Mutating a minibinder against a Capnocytophaga DUF2750 domain-containing protein

Target sequence: MQQELLDSYYHFIREVVTTQTVYCLRDVQSEYVAACTSNDFVSQDQEEEVGVFVFWSEKEAAEACQKEEWEEYKVDEIPLSEFMEEWCLDMYQDDIVAGINFSSDLYGYEESALELLKTLIDEVEVQRVSLSFNSFTSLDDLKEYVKENEIE

Starting binder sequence: PRRQRRFLFNGFLERLRQQLPGLTRLDEFMLEFRERLGYARMFRLLRRWQRAVEEASEEDLQEAFEEFVAEVEEAIEEAEEEQ

Modelled complex:
């Protein structure tokens, strides 16, 4: 694993917990997030390419990717609590991986959405950040849910 | 690295509107489907449909769309049963 990608991944983890904000690119018409195929993951049945949703820790990093196929996309924000309890869990259930802090050449770290969520939970505890969730009563409640759904 | 990633959904919906001018409900479906299924589930269904459309002849595009709508409706029904 390249150290530059890993450094960028952990920068994402620390930064989004500090700011409580995740950036994405959205198509202005459909509101779907920027998506592409995975370089690192394969589907179990091989009927589908594994999809990647891409997220950034800084607005400017997302803006650097507003070119070519994503030129007409707009930068949008996702609150960290929503990213954790809705995006990560939904992505895991539907076998979509997270692309983290992709460069404008779409070079970047890919990670399982559940492993990303676990890493975010750990960082929230390290930074002692307070989060409110809609579907969970607390961070501990979310953490327990993740343990019950961790397969393999 | 120069990776051959496929971009998903870029220009696809616009091309489809141009090829099937009677497909005026697509925007309504996209909003409703997202609200009921969420982004990840809807993305997977759209990706499957995009692949089917790319492989279909122009004569088969309306049938592919009708199959897609049926599949999404089934997914909504399943999701609502799970609550």
């Amino acid at each position: 694993m390249q150290q530059e990608l890993l450094d960028s991944y952990y920068h994402f983890i620390r930064e989004v917990v500090t700011t409580q904000t995740v950036y994405c690119l959205r198509d202005v018409q459909s509101e779907y997030v920027a998506a592409c195929t995975s370089n690192d993951f394969v589907s179990q049945d091989q009927e589908e390419e594994v999809g990647v949703f891409v997220f950034w820790s800084e607005k400017e990093a997302a803006e650097a990717c507003q070119k070519e196929e994503w030129e007409e996309y707009k930068v949008d924000e996702i609150p960290l609590s929503e990213f954790m309890e809705e995006w990560c869990l939904d992505m895991y259930q539907d076998d979509i991986v997270a692309g983290i802090n992709f460069s404008s050449d779409l070079y970047g770290y890919e990670e399982s959405a559940l492993e990303l969520l676990k890493t975010l939970i750990d960082e929230v505890e390290v930074q002692r950040v307070s989060l409110s969730f809609n579907s969970f009563t607390s961070l501990d409640d979310l953490k327990e849910y993740v343990k019950e759904n961790e397969i393999e | 690295p120069r990776r051959q990633r496929r971009f998903l959904f870029n220009g696809f919906l616009e091309r489809l509107r141009q090829q099937l001018p009677g497909l005026t409900r697509l925007d309504e479906f996209m909003l409703e489907f997202r609200e009921r299924l969420g982004y990840a589930r809807m993305f997977r269904l759209l990706r499957r449909w995009q692949r089917a459309v790319e492989e279909a002849s122009e004569e088969d595009l309306q049938e592919a769309f009708e199959e897609f709508v049926a599949e999404v409706e089934e997914a909504i029904e399943e999701a609502e049963e799970e609550q």

Every structure and outcome here comes from computational prediction of the binding interface, and none has been measured.

1. Q: Assess whether aspartate in place of binder Asn10, with glutamate in place of Arg44, damages binding. A: It does; predicted binding suffers, and the starting design remains the running best. Asn10, in the first helix, hydrogen-bonds to the backbone of target Glu69. Arg44, in the third, forms salt bridges with target Glu48 and Asp95. The candidate cannot be placed reliably. Both mutations put negative charge beside acidic residues, so repulsion is plausible, though neither is tested alone.

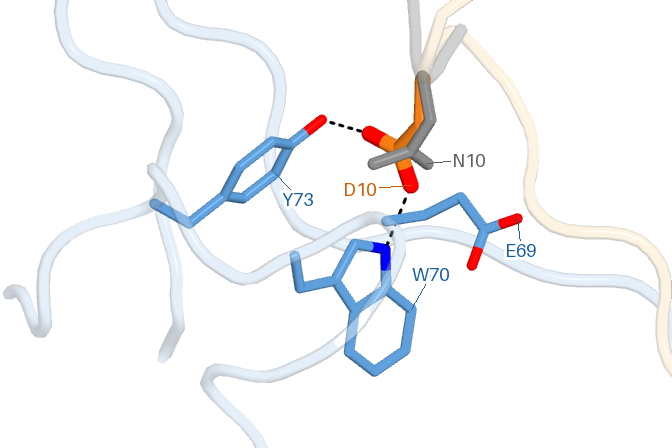
Aspartate in place of binder Asn10 near target Glu69, Trp70 and Tyr73, with the old side chain gray, the new one orange and target residues blue. Here and below, any dashes link polar atoms that lie close in one sampled model; the text follows the consensus of the predictions, so the two can differ.

2. Q: Is methionine in place of binder Arg6, with lysine in place of Arg17, harmful or helpful? A: Neither, apparently: predicted binding is about level, and neither mutation is kept. Arg6, in the N-terminal loop, pairs backbones with target Thr37 and forms a salt bridge with target Glu49. Met6 instead lies against target Glu69, Trp70 and Leu106, while binder Arg5 takes over the backbone pairing. The loop seems to slide by one residue, trading contacts evenly. Position 17 hardly meets the target in either form.

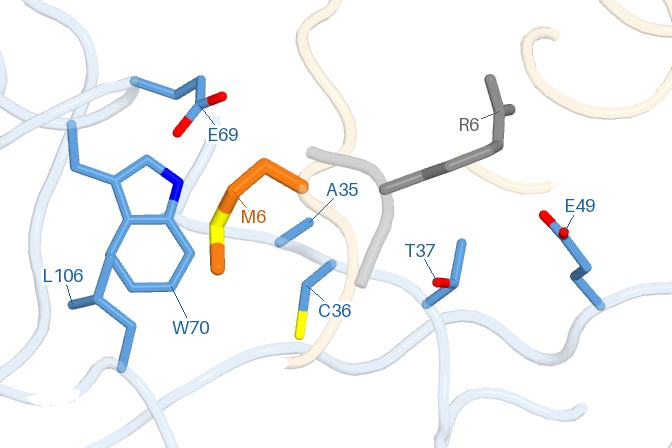
Methionine in place of binder Arg6, with target Thr37, Glu49, Glu69, Trp70 and Leu106.

3. Q: Should leucine in place of binder Arg5 be considered a gain-of-binding variant? A: No, it is predicted to lose binding and is dropped. This loop arginine rests against target Cys36, Asn39, Phe102 and Leu106, donates hydrogen bonds to the target backbone and forms a salt bridge with target Glu110. With leucine, no dependable complex emerges. Leucine can pack but has no charged tip, which suggests that this site needs polar contacts too.

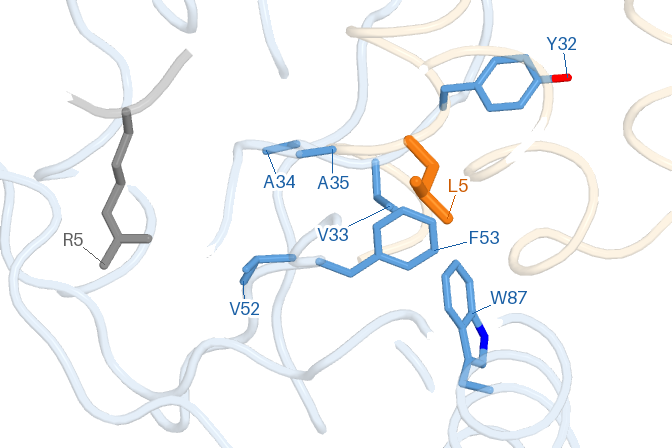
Leucine in place of binder Arg5, overlaid on the earlier design's pose, with target Tyr32, Ala35, Phe53 and Trp87.

4. Q: Does leucine in place of binder Arg6, with threonine in place of Arg17, damage binding? A: It does; computed binding suffers, and the running best stands. Leucine cannot keep the salt bridge from Arg6 to target Glu49, and the candidate's placement is uncertain. Yet methionine gave up the same charge without a net penalty, and Arg17 only grazes target Gln29. The contacts do not explain this loss.

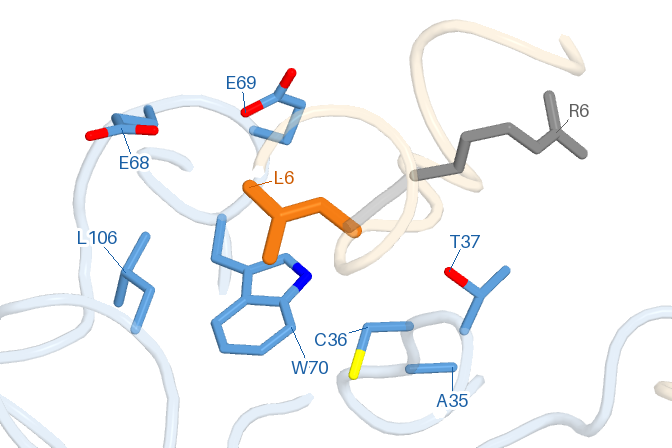
Leucine in place of binder Arg6, with target Cys36, Thr37, Glu69, Trp70 and Leu106.

5. Q: Is proline in place of binder Leu8, with arginine in place of Tyr39, harmful or helpful? A: Harmful, apparently: predicted binding falls, and both are discarded. Leu8, in the loop, pairs backbones with target Ala35. Tyr39, in the third helix, packs against target Tyr32 and Trp87 and hydrogen-bonds to target Arg26. The candidate finds no convincing fit. Proline lacks a backbone NH, and arginine replaces an aromatic ring with positive charge near target Arg26, so either could be responsible.

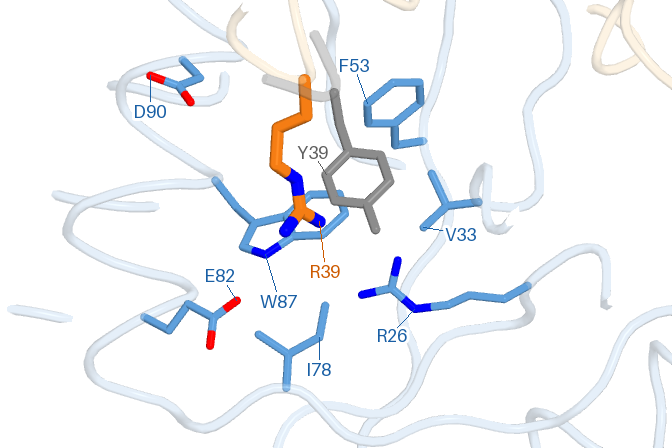
Arginine in place of binder Tyr39, overlaid on the earlier design's pose, with target Arg26, Phe53, Trp87 and Asp90.

6. Q: Should leucine in place of binder Arg47 be considered a gain-of-binding variant? A: Yes, it gains predicted binding and becomes the running best. Arg47, in the third helix, forms a salt bridge with target Glu48, hydrogen-bonds to the backbone of target Glu49 and leans on target Val50. Leu47 simply packs against target Glu49, while binder Phe9 gains contact with target Tyr32. This lone mutation suggests that a nonpolar side chain suits the spot despite its acidic neighbors.

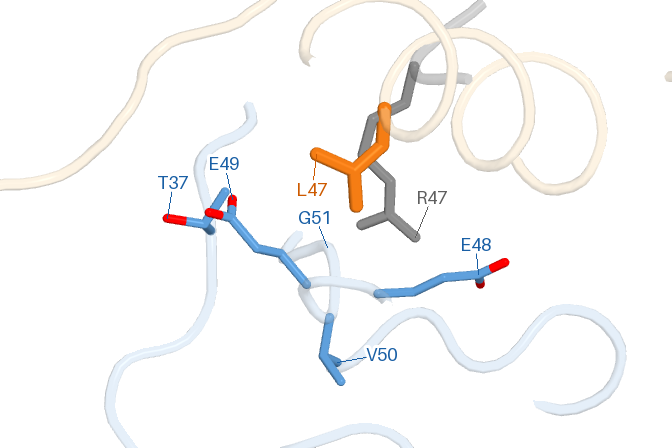
Leucine in place of binder Arg47, with target Thr37, Glu48, Glu49, Val50 and Gly51.

7. Q: Assess whether tyrosine in place of binder Pro1, with leucine in place of Arg5, damages binding. A: It does; predicted binding suffers badly, and neither is kept. Pro1, at the chain's tip, only brushes target Tyr107, whereas Arg5 packs on target Cys36 and Phe102 and pairs with target Glu110. No trustworthy arrangement is found. Leucine at position 5 has already cost predicted binding alone, making it the likelier cause, though tyrosine may contribute.

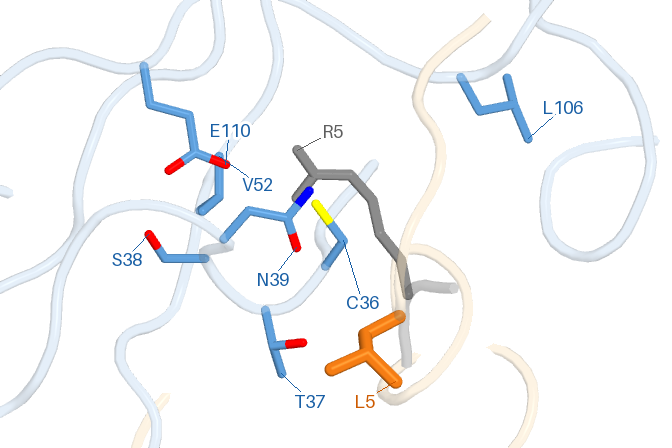
Leucine in place of binder Arg5, overlaid on the earlier design's pose, with target Cys36, Asn39, Leu106 and Glu110.

8. Q: Is proline in place of binder Arg6, with leucine in place of Phe9, harmful or helpful? A: Helpful, apparently: predicted binding improves, and both enter the running best. Position 6 leaves target Thr37 and Glu49, and its proline settles against target Cys36, Glu69, Trp70 and Leu106. Binder Arg5 now serves Thr37 and Glu49, so the loop again appears to have slid. Leu9, in the first helix, keeps the contact with target Tyr32. Proline's rigid ring may steady the shifted loop better than methionine or leucine, but the credit cannot be divided between the mutations.

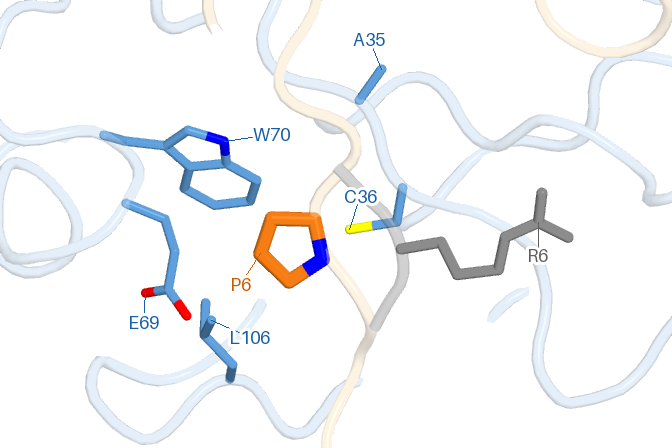
Proline in place of binder Arg6, with the earlier binder overlaid on the candidate's pose, beside target Cys36, Glu69, Trp70 and Leu106.

9. Q: Should threonine in place of binder Ala40, with lysine in place of Arg41, be considered a gain-of-binding variant? A: No, the predicted effect is roughly neutral, and the running best is unchanged. Both sit in the third helix. Ala40 touches target Asp90; Thr40 also reaches target Met91, Asp94 and Ile96 and hydrogen-bonds to Asp94. Lys41 stays against target Asp94 but loses the arginine's salt bridge to it. A gain and a loss may be cancelling.

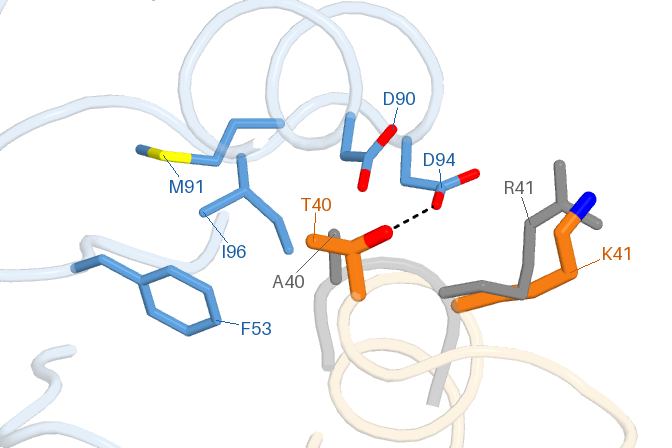
Threonine and lysine in place of binder Ala40 and Arg41, with target Asp90, Met91, Asp94 and Ile96.

10. Q: Do isoleucine in place of binder Arg3, phenylalanine in place of Leu9 and lysine in place of Arg44 damage binding? A: They do; predicted binding drops sharply, and all are rejected. Arg3, in the loop, forms salt bridges with target Glu68 and Glu69, whereas Ile3 merely skims target Asn39. Lys44 still touches target Asp94 but loses the bridges to target Glu48, Asp94 and Asp95. Phe9 keeps contact with target Tyr32 and adds Ser30. The lost charge pairs are the probable cause, and lysine seems a poor stand-in for arginine's broad, hydrogen-bonding tip.

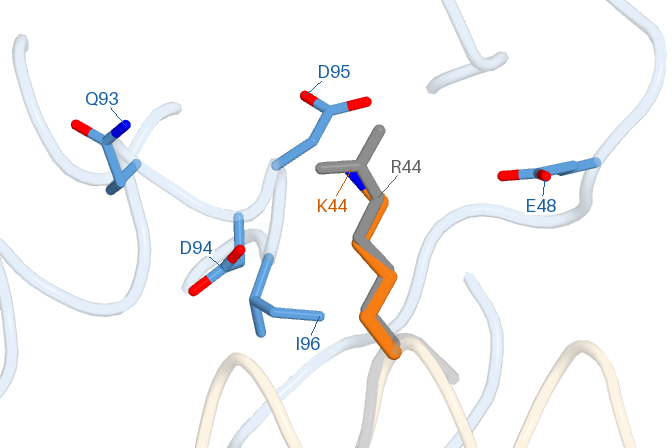
Lysine in place of binder Arg44, with target Glu48, Asp94, Asp95 and Ile96.

11. Q: Is the combination of lysine in place of binder Arg3, glutamine in place of Arg34 and tyrosine in place of Phe43 harmful or helpful? A: Very harmful, the prediction suggests, and it is set aside. Besides altering the bridging Arg3, it removes the charge that pairs Arg34, in the second helix, with target Glu31. Phe43, in the third helix, nestles against target Tyr32, Ala35, Gly51 and Phe53, where an added hydroxyl may fit poorly. With no reliable complex to inspect, no single mutation can be blamed.

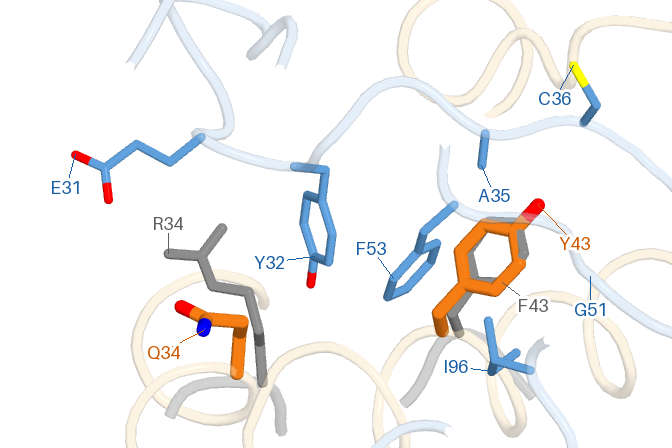
Tyrosine and glutamine in place of binder Phe43 and Arg34, with target Glu31, Tyr32, Ala35, Gly51 and Phe53.

12. Q: Should tryptophan in place of binder Arg3, with methionine in place of Arg5, be considered a gain-of-binding variant? A: No, it loses a great deal of predicted binding and is not kept. Arg3 pairs with target Glu68 and Glu69, while Arg5 pairs with target Glu49 and hydrogen-bonds to target Thr37 and Asn39. The candidate's position on the target is unresolved. Neither replacement can form a salt bridge, which probably leaves the loop poorly anchored.

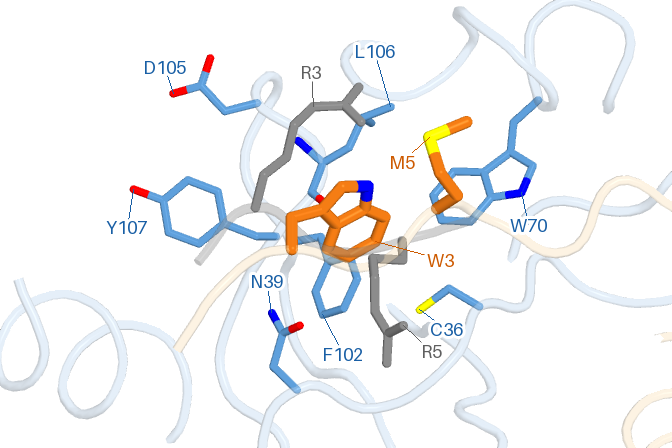
Tryptophan and methionine in place of binder Arg3 and Arg5, with target Asn39, Trp70, Phe102, Leu106 and Tyr107.

13. Q: Assess whether valine in place of binder Leu47, with glutamate in place of Arg48, damages binding. A: It does; computed binding suffers severely, and the running best holds. Leu47 now only lightly meets target Thr37, Glu49, Val50 and Gly51, and binder Arg48, next along the helix, forms a salt bridge with target Glu48. The modelled placement is unreliable. Valine is shorter and less comfortable in a helix, while glutamate would turn attraction into repulsion; both may contribute.

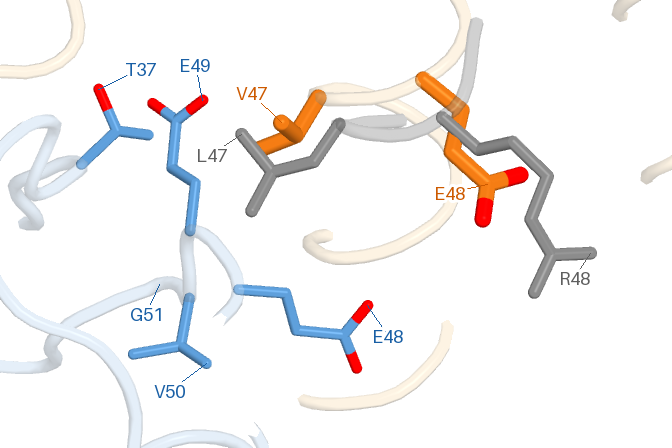
Valine and glutamate in place of binder Leu47 and Arg48, with target Thr37, Glu48, Glu49 and Val50.

14. Q: Is histidine in place of binder Arg48, with tyrosine in place of Arg51, harmful or helpful? A: Harmful, apparently: predicted binding weakens, so both arginines stay. His48 hydrogen-bonds to target Glu48 where arginine made a salt bridge. Arg51, a helical turn further on, contacts target Glu47, but Tyr51 makes no lasting contact. Binder Arg44 also loses its bridge to target Glu48. This acidic target loop seems to prefer positively charged partners.

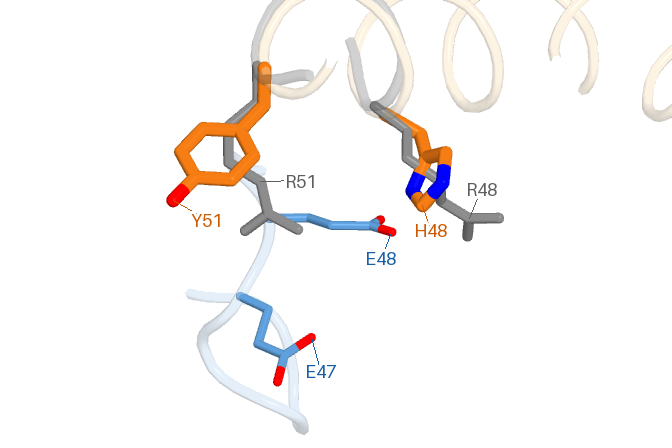
Histidine and tyrosine in place of binder Arg48 and Arg51, with target Glu47 and Glu48.

15. Q: Do asparagine in place of binder Leu8, tyrosine in place of Arg34 and methionine in place of Phe43 make a gain-of-binding variant? A: No, predicted binding falls steeply, and none is kept. Leu8 packs against target Glu69, Arg34 pairs with target Glu31, and Phe43 covers the patch around target Ala35 and Phe53. No credible binding arrangement emerges. Losing a nonpolar contact, a charge and a flat ring could each matter, and their effects cannot be separated.

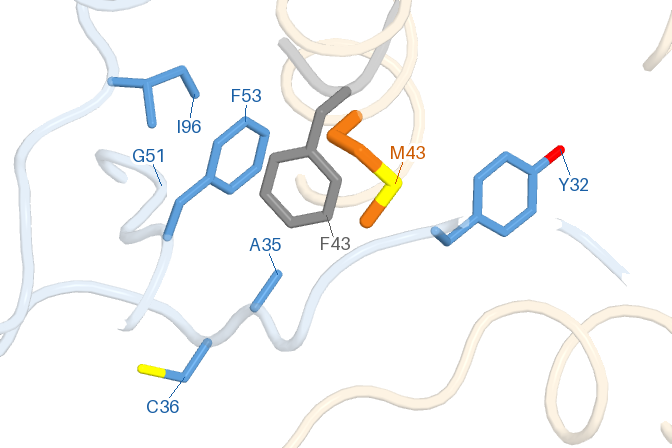
Methionine in place of binder Phe43, with target Tyr32, Ala35, Gly51, Phe53 and Ile96.

16. Q: Does phenylalanine in place of binder Leu47, with arginine in place of Gln50, damage binding? A: It doesn't; predicted binding improves, and both join the running best. Phe47 packs against target Thr37, Glu49, Val50 and Gly51, which leucine only grazed. Gln50, a turn along the third helix, has no consistent partner, whereas Arg50 forms a salt bridge with target Glu49. Fuller packing and a new charge pair are both plausible sources of the gain.

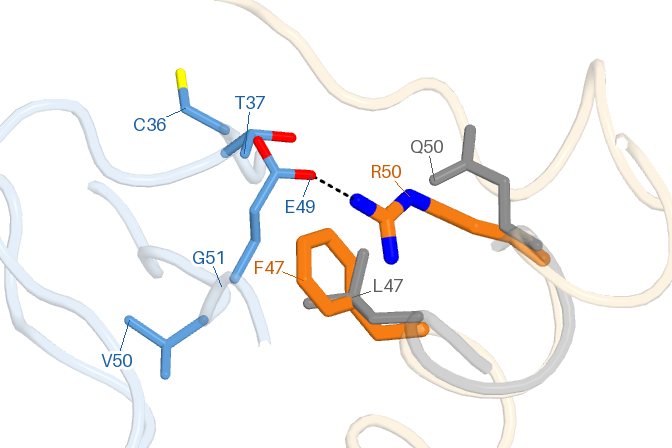
Phenylalanine and arginine in place of binder Leu47 and Gln50, with target Thr37, Glu49, Val50 and Gly51.

17. Q: Is the combination of arginine in place of binder Gln4, proline in place of Leu9 and threonine in place of Ala40 harmful or helpful? A: Helpful, apparently: predicted binding rises, and all are carried forward. Gln4 lies against target Phe102 and Leu106. Arg4 packs on target Cys36, Asn39 and Phe102 and forms salt bridges with target Asp40 and Glu110, largely refilling the site that binder Arg5 held before the loop slid. Pro9 keeps contact with target Tyr32. Thr40 again reaches target Met91 and Ile96 and hydrogen-bonds to target Asp94, now with binder Arg41 intact. None is isolated, so the gain belongs to the set.

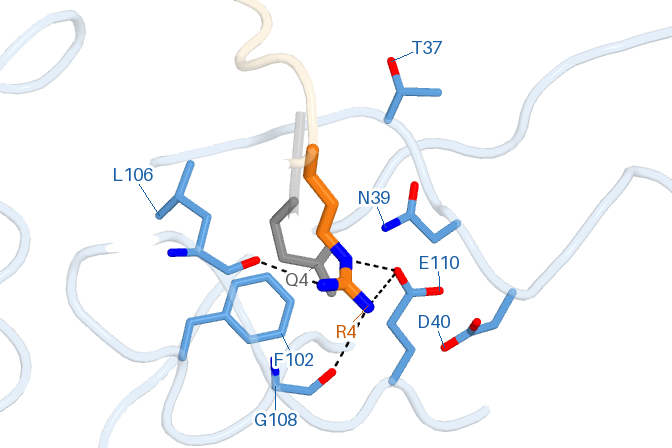
Arginine in place of binder Gln4, with target Asn39, Asp40, Phe102, Leu106 and Glu110.

Candidate 17 is the best overall, with a confidently modelled interface and predicted binding far better than the starting design's. It carries the new binder residues Arg4, Pro6, Pro9, Thr40, Phe47 and Arg50.

Final binder sequence: PRRRRPFLPNGFLERLRQQLPGLTRLDEFMLEFRERLGYTRMFRLLFRWRRAVEEASEEDLQEAFEEFVAEVEEAIEEAEEEQ

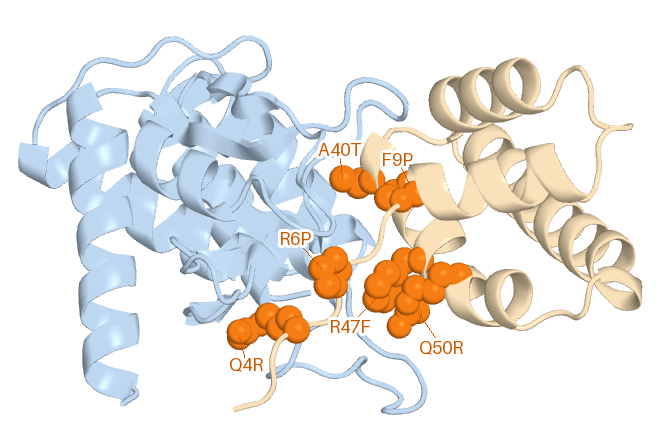
The whole final complex, with the target pale blue, the binder pale orange and side chains that differ from the start as orange spheres.

For this target, the predictions favor nonpolar packing surrounded by arginines. In the binder's N-terminal loop, they favor arginine at 3 for target Glu68 and Glu69, at 4 for target Asp40 and Glu110, and at 5, whose backbone pairs with target Thr37. Proline at 6 fits against target Trp70 and Leu106.

In the binder's third helix, they favor aromatic rings: Tyr39 against target Tyr32 and Trp87, Phe43 against target Ala35 and Phe53, and Phe47 against target Thr37 and Val50. Threonine at 40 suits target Asp94 and Ile96. Binder arginines at 34, 41, 44, 48, 50 and 51 meet target Glu31, Asp94, Glu48 and Glu49.

The predictions disfavor acidic residues facing these acidic patches, replacing binder Arg3, Arg5 or Arg44, and altering Phe43, although most of that evidence comes from combined mutations. Not every salt bridge needs keeping: at binder position 47, a large nonpolar side chain is favored over arginine.